The binder covers a patch of prophage pi2 protein 38 made up of the N-terminal helix, the strand and proline-rich loop that follow it, and the edge of a later helix. It is an antibody Fv, with its heavy chain (HC) and light chain (LC) each numbered sequentially.

Target: MKLVEFAELLTETGLIIQYHSFKKGQAPNPPYVVYTAGRPVVQLGDNQQEFKVDTVIVELVTDKKELALEEKLENLLNQSKFFFEKEDETYIDSEELFVVTYSVYLY

Starting design: VH: QVQLVQSGAEVKKPGSSVKVSCKASGYTSTNSNIHWVRQAPGQGLEWIGVISPEYGSTAYNQKFKGRATITADKSTSTAYMELSSLRSEDTAVYYCARRGGRYDGYYIIFGVWGQGTLVTVSS VL: QIQLTQSPSSLSASVGDRVTITCSASSSVLSLYWYQQKPGKAPKAWIYKASNLESGVPSRFSGSGSGTDYTLTISSLQPEDFATYYCQQPFPAPLTFGGGTKVEIK

Here is the predicted structure of the unmutated complex.
């Protein structure tokens, strides 16, 4: 699946979605999603040939902890059968924002 | 099928404000973002901003920061765009738009447009 | 923000001519969309994801391109193709449109 098709899937959340980061003052009001191309992961096939799996880094940005919204995003990813890992949650003090990060694998 | 129906044309004086409405009619998903785009006479298309009606979040084209306010009333399936401190160069047709829906597809091209609202700013 | 430059801004061609419209982005875009607009009407979605025709679009239309350079081609121009065509990048915000290409039939 290509990055563009993944981005279109994210629109089903009803959130504002953005490719790459925002500059200060250009970000939407939370909640929103930012996604970027991640570093490809190298895997070995059954015949021991190397192949690359493209990844997407997805950041859910909120101004308060939103467990129901996290579950909605995770359910969308699960229903679409993407393998993903929930990474770190970061609180950005200067912006008063929560950022939950996901790594999604585009097999 | 979803349609977007906008409020009627308005004539405004410089310095005033205008508020244009955009009501979704027909069967629709309430999760779709509503965008506002304008077109001055004989000119191209210019994106103003977007609202997520489900979550209330907004983003704006920096050109309109401080003058444009986009809101939504989820209970009436209506979005609004208010533009303040009007100038003659704000004379344009204002459109609301959203993504088209397909059962098997997730594409975000603006497949559904309102009919447009002419706002004329003149003394 | 990504600027889209369309060329030409206008053109005049005869029925049956091959017409090519270009759209160049100031930096690489993930995808590009095309709209057709006739006078007095709202734009219509025409081509999505660079090369896919929207429902009801005649097969004489095609789109191509990737990265920064995109084209819309009409293989044999018809009288009903008189319109202005706009390219659009849907990511990232702010969403931007090309300046438009007005197609006139001689």
């Amino acid at each position: 699946m290509k990055l563009v098709e993944f981005a279109e899937l994210l629109t089903e959340t009803g959130l504002i979605i953005q490719y790459h980061s925002f500059k200060k003052g250009q970000a939407p009001n939370p909640p929103y999603v930012v996604y970027t191309a991640g570093r490809p992961v190298v895997q070995l096939g059954d015949n021991q040939q190397e192949f690359k799996v493209d990844t997407v880094i997805v950041e859910l940005v909120t101004d308060k902890k939103e467990l129901a919204l996290e579950e909605k995003l995770e359910n969308l990813l699960n229903q679409s059968k993407f393998f993903f890992e929930k990474e770190d949650e970061t609180y950005i003090d200067s912006e008063e924002l929560f950022v939950v990060t996901y790594s999604v694998y585009l097999y | 099928q979803v349609q977007l129906v906008q409020s009627g044309a308005e004539v405004k004086k410089p310095g005033s404000s205008v508020k244009v409405s955009c009501k979704a009619s027909g069967y629709t998903s309430t999760n779709s973002n509503i965008h506002w785009v304008r077109q001055a006479p004989g000119q191209g298309l210019e994106w103003i901003g977007v609202i997520s009606p489900e979550y209330g979040s907004t983003a704006y084209n920096q050109k309109f920061k401080g003058r444009a306010t986009i809101t939504a009333d989820k209970s009436t399936s209506t979005a609004y765009m208010e533009l303040s401190s009007l100038r003659s160069e704000d004379t344009a047709v204002y459109y609301c738009a959203r993504r088209g829906g397909r059962y098997d597809g997730y594409y975000i091209i603006f497949g559904v447009w309102g009919q447009g609202t002419l706002v004329t700013v003149s003394s | 923000q990504i600027q889209l430059t369309q060329s030409p801004s206008s053109l005049s061609a005869s029925v049956g001519d091959r017409v090519t419209i270009t759209c160049s982005a100031s930096s690489s875009v993930l995808s590009l969309y095309w709209y057709q607009q006739k006078p007095g009407k709202a734009p219509k979605a025409w081509i999505y994801k660079a090369s896919n025709l929207e429902s009801g679009v005649p097969s004489r239309f095609s789109g191509s391109g990737s990265g920064t350079d995109y084209t819309l081609t009409i293989s044999s121009l018809q009288p009903e193709d008189f319109a202005t065509y706009y390219c659009q990048q849907p990511f990232p915000a702010p969403l931007t449109f090309g300046g438009g290409t007005k197609v006139e039939i001689k």

Binder residues carry an HC or LC prefix, and all others belong to the target. At the start, CDR-H2 lies against the loops around Gly14 and Pro31, while the LC meets the first helix and the strand around Tyr19. Every structure and binding outcome here is computed, and none is measured.

## Trial 1: HC Ser57Tyr, LC Phe91Tyr

HC Ser57 touches Asn29 and hydrogen-bonds to the Pro31 backbone, while LC Phe91 rests on Ala7, Tyr19 and Tyr35. In short, the prediction for two tyrosines here is far worse. No reliable pose emerges. Crowding at HC 57 is plausible, but either substitution could be responsible.

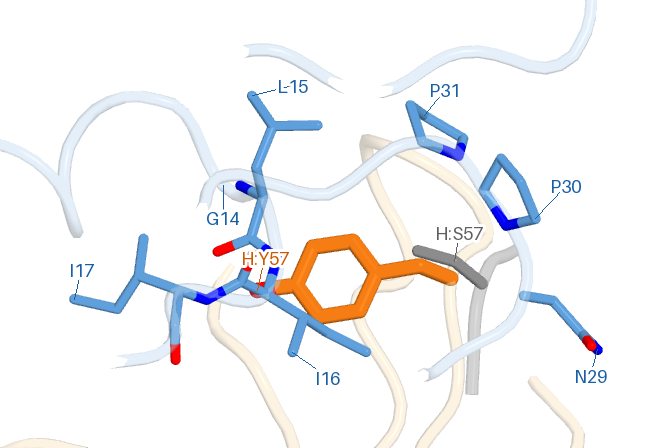
HC Ser57Tyr is overlaid on the earlier pose near Asn29 and Pro31, with the old side chain gray, the new orange and target residues blue. Each close-up shows one of several predicted models, with close polar atoms joined by dashes; some don't hold up in repeat predictions, and the text doesn't count them.

## Trial 2: HC Tyr55Asp, LC Phe91Arg

Charges replace two aromatics: LC Phe91, against Ala7, Tyr19 and Tyr35, and HC Tyr55, which contacts Gly14, Leu15, Pro31 and Leu69 and hydrogen-bonds to Lys72 and the Thr13 backbone. Set against the working design, this variant has far inferior predicted binding. It cannot be placed with confidence, perhaps because charges suit these largely nonpolar sites poorly.

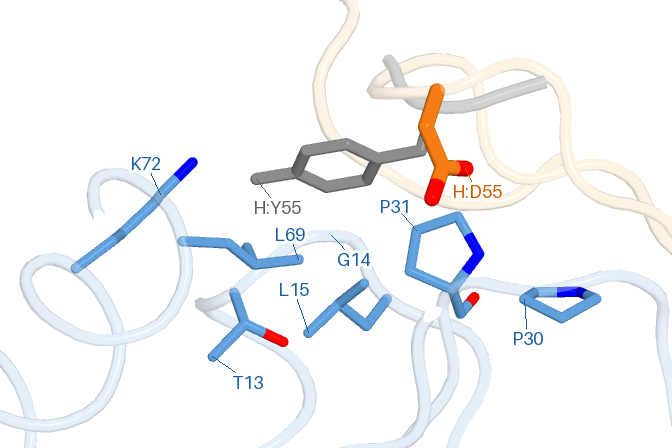
HC Tyr55Asp is overlaid on the earlier pose beside Leu15, Pro31 and Lys72.

## Trial 3: HC Tyr103Glu

HC Tyr103, in CDR-H3, makes no consistent target contact. In silico, glutamate here should raise affinity, and it enters the working design. It has no lasting partner either, so direct contacts do not explain the gain.

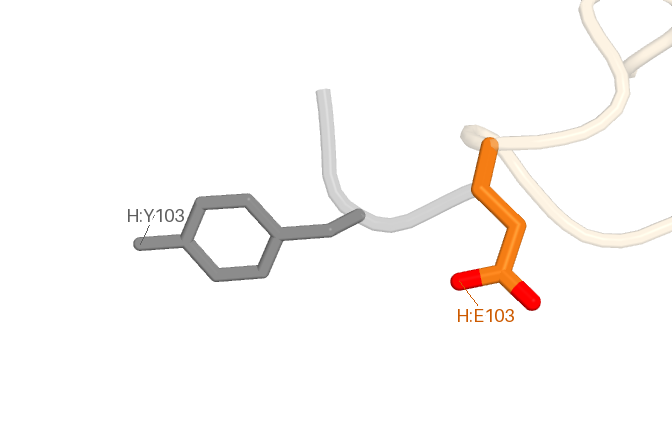
HC Tyr103Glu is shown with the old binder overlaid on the new pose and no target residue nearby.

## Trial 4: HC Asn33Leu

In CDR-H1, HC Asn33 hydrogen-bonds to the Leu15 backbone. Should leucine replace it, recognition is predicted to deteriorate. Leucine leans on Leu15 and Ile16, and LC Phe91 picks up Ala7, but this packing apparently cannot repay the lost bond.

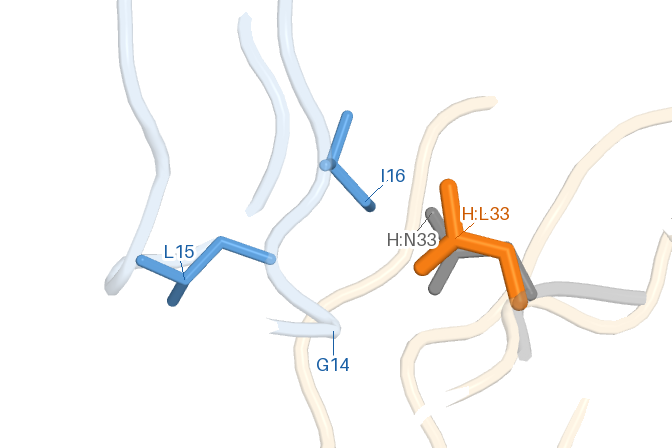
HC Asn33Leu appears beside Gly14, Leu15 and Ile16.

## Trial 5: HC Thr58Gln

HC Thr58 hydrogen-bonds to Asn29 through both backbone and side chain. Glutamine is expected to make the binder neither tighter nor looser, so threonine stays. A backbone bond to Asn29 survives and HC Gly56 adds another, which may offset the lost bonds and HC Ser57's lost packing against Pro31.

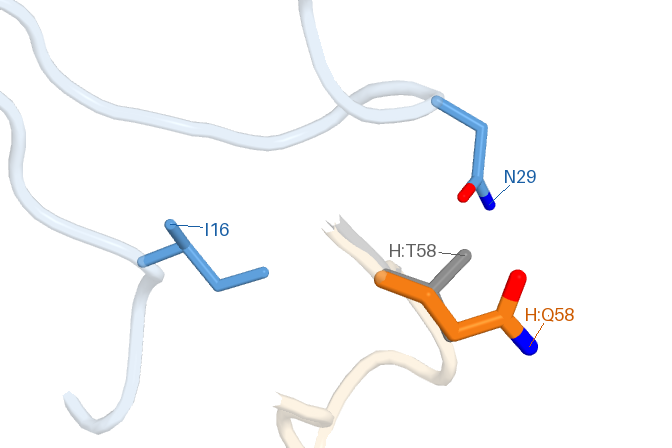
HC Thr58Gln is drawn with Ile16 and Asn29.

## Trial 6: HC Ser57Asp, HC Arg99Phe

HC Ser57 fits against Asn29 and Pro31, whereas HC Arg99 in CDR-H3 only grazes Thr11 and Glu12. The computed verdict on this pair is much worse. With no trustworthy pose, a poor fit for aspartate against the target loop is only one possible cause.

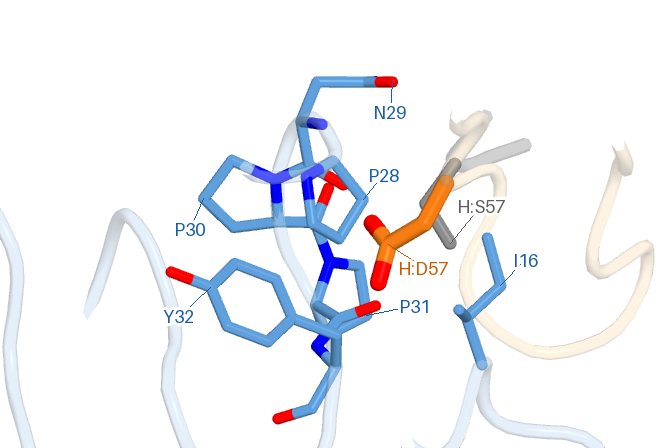
HC Ser57Asp is overlaid on the earlier pose near Asn29, Pro30 and Pro31.

## Trial 7: HC Tyr55Leu, HC Thr58Val

These substitutions remove the HC Tyr55 hydroxyl, which bonds to Thr13 and Lys72, and that of HC Thr58, which bonds to Asn29. Compared with the working design, modelled binding is inferior. Leucine still touches Leu15, Pro31 and Leu69, valine keeps a backbone bond to Asn29, and HC Ala59 gains Ile16. The missing hydrogen bonds probably account for the decline, though the two substitutions cannot be separated.

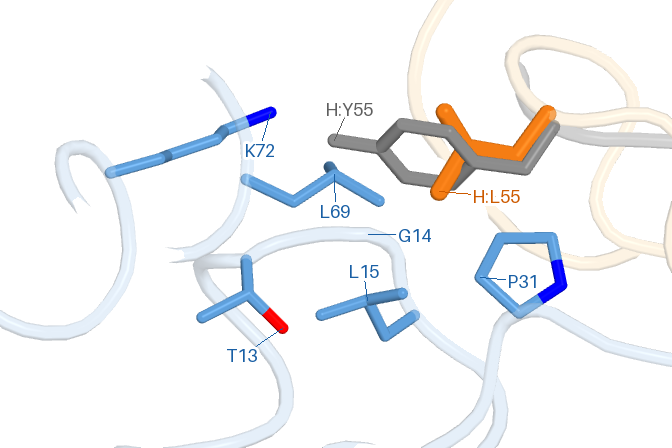
HC Tyr55Leu is shown among Thr13, Leu15, Pro31, Leu69 and Lys72.

## Trial 8: HC Ser57Arg

HC Ser57, tucked against Asn29 and bonded to the Pro31 backbone, now changes alone. In silico, arginine should lower affinity sharply. As with the tyrosine and aspartate variants, no dependable pose results, suggesting that the site has room only for a small side chain.

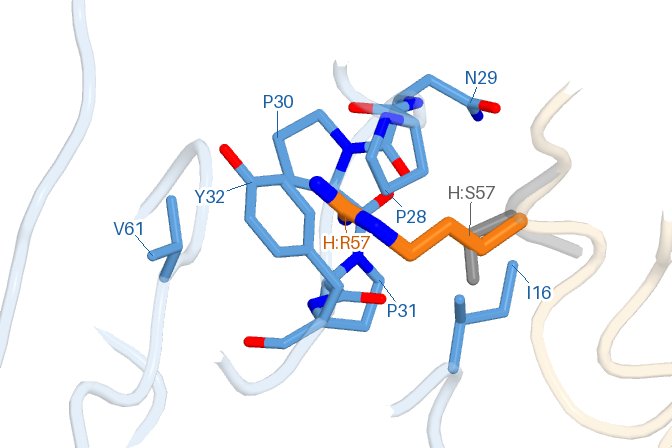
HC Ser57Arg is overlaid on the earlier pose near Asn29, Pro31 and Tyr32.

## Trial 9: LC Phe91Ile

In the working design, LC Phe91 of CDR-L3 lies along Ile17, Gln18 and Tyr19. Should isoleucine take its place, predicted recognition improves, and the substitution is carried forward. Its partners are unchanged, so the contacts give no clear reason, although a branched side chain may fit the strand more snugly.

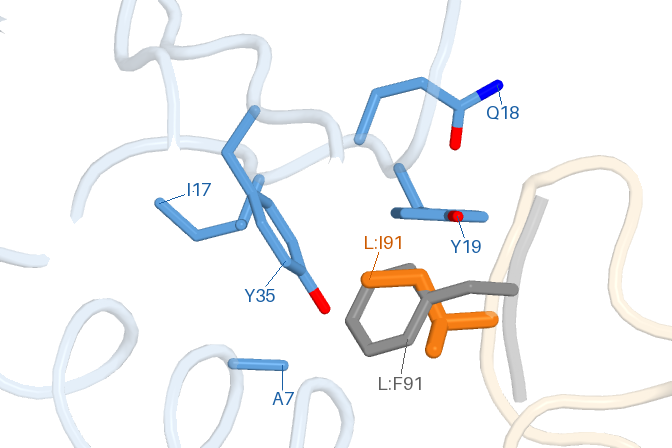
LC Phe91Ile appears beside Ile17, Gln18 and Tyr19.

## Trial 10: HC Tyr106His, LC Ser31Ile

HC Tyr106 in CDR-H3 brushes Glu8, and LC Ser31 in CDR-L1 touches Val4. The pair is predicted to make a much looser binder. Both new residues keep those contacts, but LC Lys49 loses its salt bridge to Glu5 and LC Ile91 leaves Ile17, hinting at a shift of the LC.

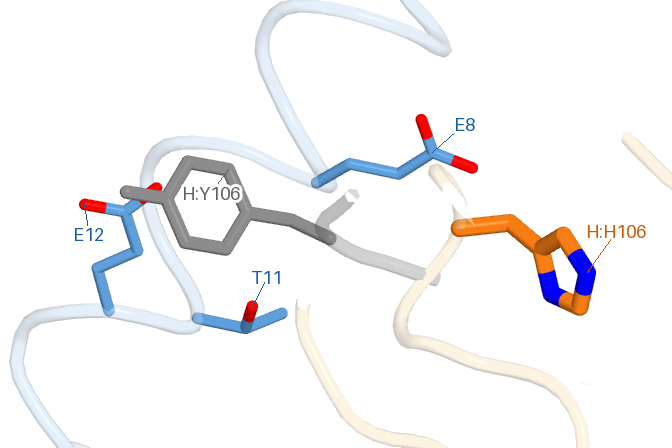
HC Tyr106His is drawn with Glu8, Thr11 and Glu12.

## Trial 11: HC Ile108Asn

HC Ile108 in CDR-H3 covers Ala7 and Glu8 on the first helix. Put briefly, asparagine is modelled as far worse. It reaches only Glu8, and LC Ile91 loses Ile17. This face of the helix seems to need nonpolar cover that an amide cannot supply.

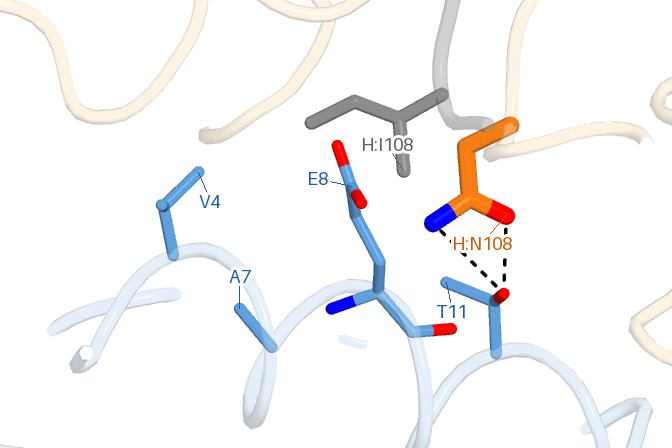
HC Ile108Asn is shown near Val4, Ala7, Glu8 and Thr11.

## Trial 12: LC Ala93Met

LC Ala93 hydrogen-bonds to Gln18 through its own backbone. Set against the working design, the methionine variant has about the same predicted binding and is not kept. It retains the bond and adds packing with Ile16, Gln18 and Phe22. Losses elsewhere, including HC Ile108 against Ala7, may cancel the benefit.

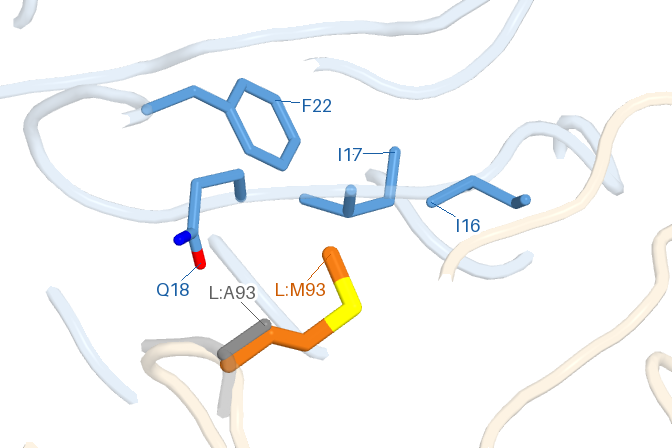
LC Ala93Met appears beside Ile16, Gln18 and Phe22.

## Trial 13: HC Ile109Gln

HC Ile109 in CDR-H3 has no stable contact with the target. By computation, glutamine should raise affinity, and it joins the working design. It too stays clear of the target, so the effect may be indirect, perhaps through loop shape.

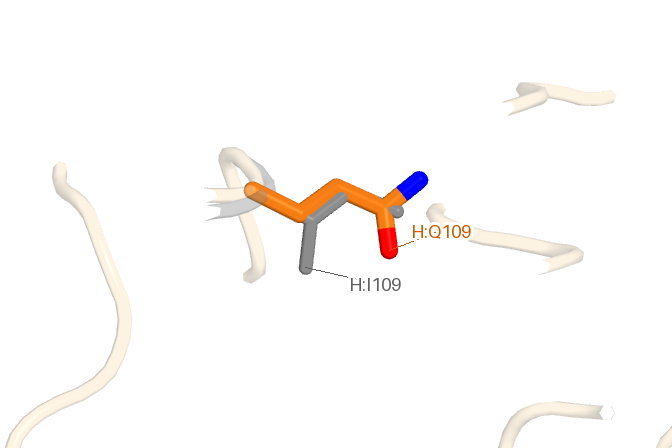
HC Ile109Gln is shown with no target residue close enough to draw.

## Trial 14: LC Ser31Met, LC Ala93Asn

LC Ser31 sits against Val4, and the LC Ala93 backbone bonds to Gln18. Should both substitutions be made, recognition is expected to deteriorate severely. Methionine keeps Val4 and asparagine bonds to Gln18, but LC Ile91 loses Ile17 and Gln18, and the bridge from LC Lys49 to Glu5 breaks. The resemblance to trial 10 casts suspicion on bulk at LC 31, though neither trial isolates it.

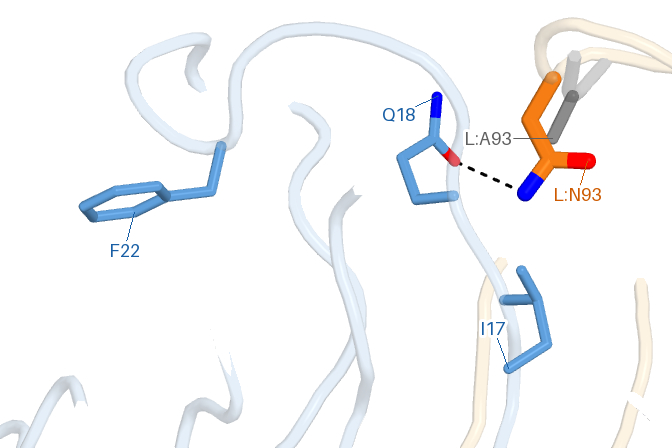
LC Ala93Asn is drawn with Ile17, Gln18 and Phe22.

## Trial 15: LC Ile91Phe, LC Pro92Thr

LC Ile91 lies along Ile17, Gln18 and Tyr19, and LC Pro92 touches Tyr19. Together the substitutions are predicted to make a tighter binder, and both are kept. Phenylalanine now meets Val4, while its backbone and the threonine both hydrogen-bond to the Tyr19 backbone. LC Leu30 trades Val4 for Tyr35, and HC Tyr106 loses a bond to Glu12. Removing proline may free the loop to pair with the strand, which could explain why phenylalanine fares differently than in trial 9.

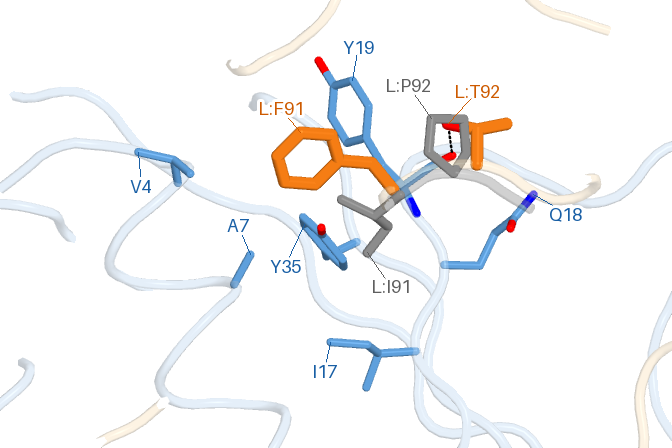
LC Ile91Phe and LC Pro92Thr are shown near Val4, Tyr19 and Tyr35.

## What the predictions favor

The best design overall carries HC Tyr103Glu, HC Ile109Gln and LC Pro92Thr, with LC 91 back at phenylalanine. Its predicted binding is far better than that of the start, and its interface is modelled with confidence.

Final design: VH: QVQLVQSGAEVKKPGSSVKVSCKASGYTSTNSNIHWVRQAPGQGLEWIGVISPEYGSTAYNQKFKGRATITADKSTSTAYMELSSLRSEDTAVYYCARRGGREDGYYIQFGVWGQGTLVTVSS VL: QIQLTQSPSSLSASVGDRVTITCSASSSVLSLYWYQQKPGKAPKAWIYKASNLESGVPSRFSGSGSGTDYTLTISSLQPEDFATYYCQQPFTAPLTFGGGTKVEIK

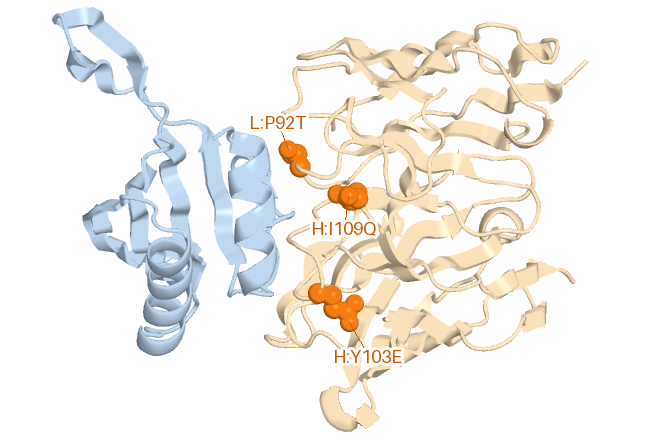
The final complex shows the target in pale blue and the binder in pale orange, with side chains that differ from the start as orange spheres.

The predictions favor an intact CDR-H2, with a small serine at HC 57 against Pro31, a tyrosine at HC 55 that both packs and hydrogen-bonds, and the HC 58 backbone bonded to Asn29. They prefer hydrogen-bonding asparagine to leucine at HC 33, and nonpolar isoleucine at HC 108 over the first helix. Along the strand they favor a hydrophobic LC 91, best as phenylalanine paired with LC Thr92. Away from direct contact, polar residues do better at HC 103 and HC 109.

They argue against a large or charged residue at HC 57 and a polar one at HC 108. Less certainly, since the evidence comes from paired substitutions, they also disfavor bulk at LC 31 and charge at HC 55 or LC 91.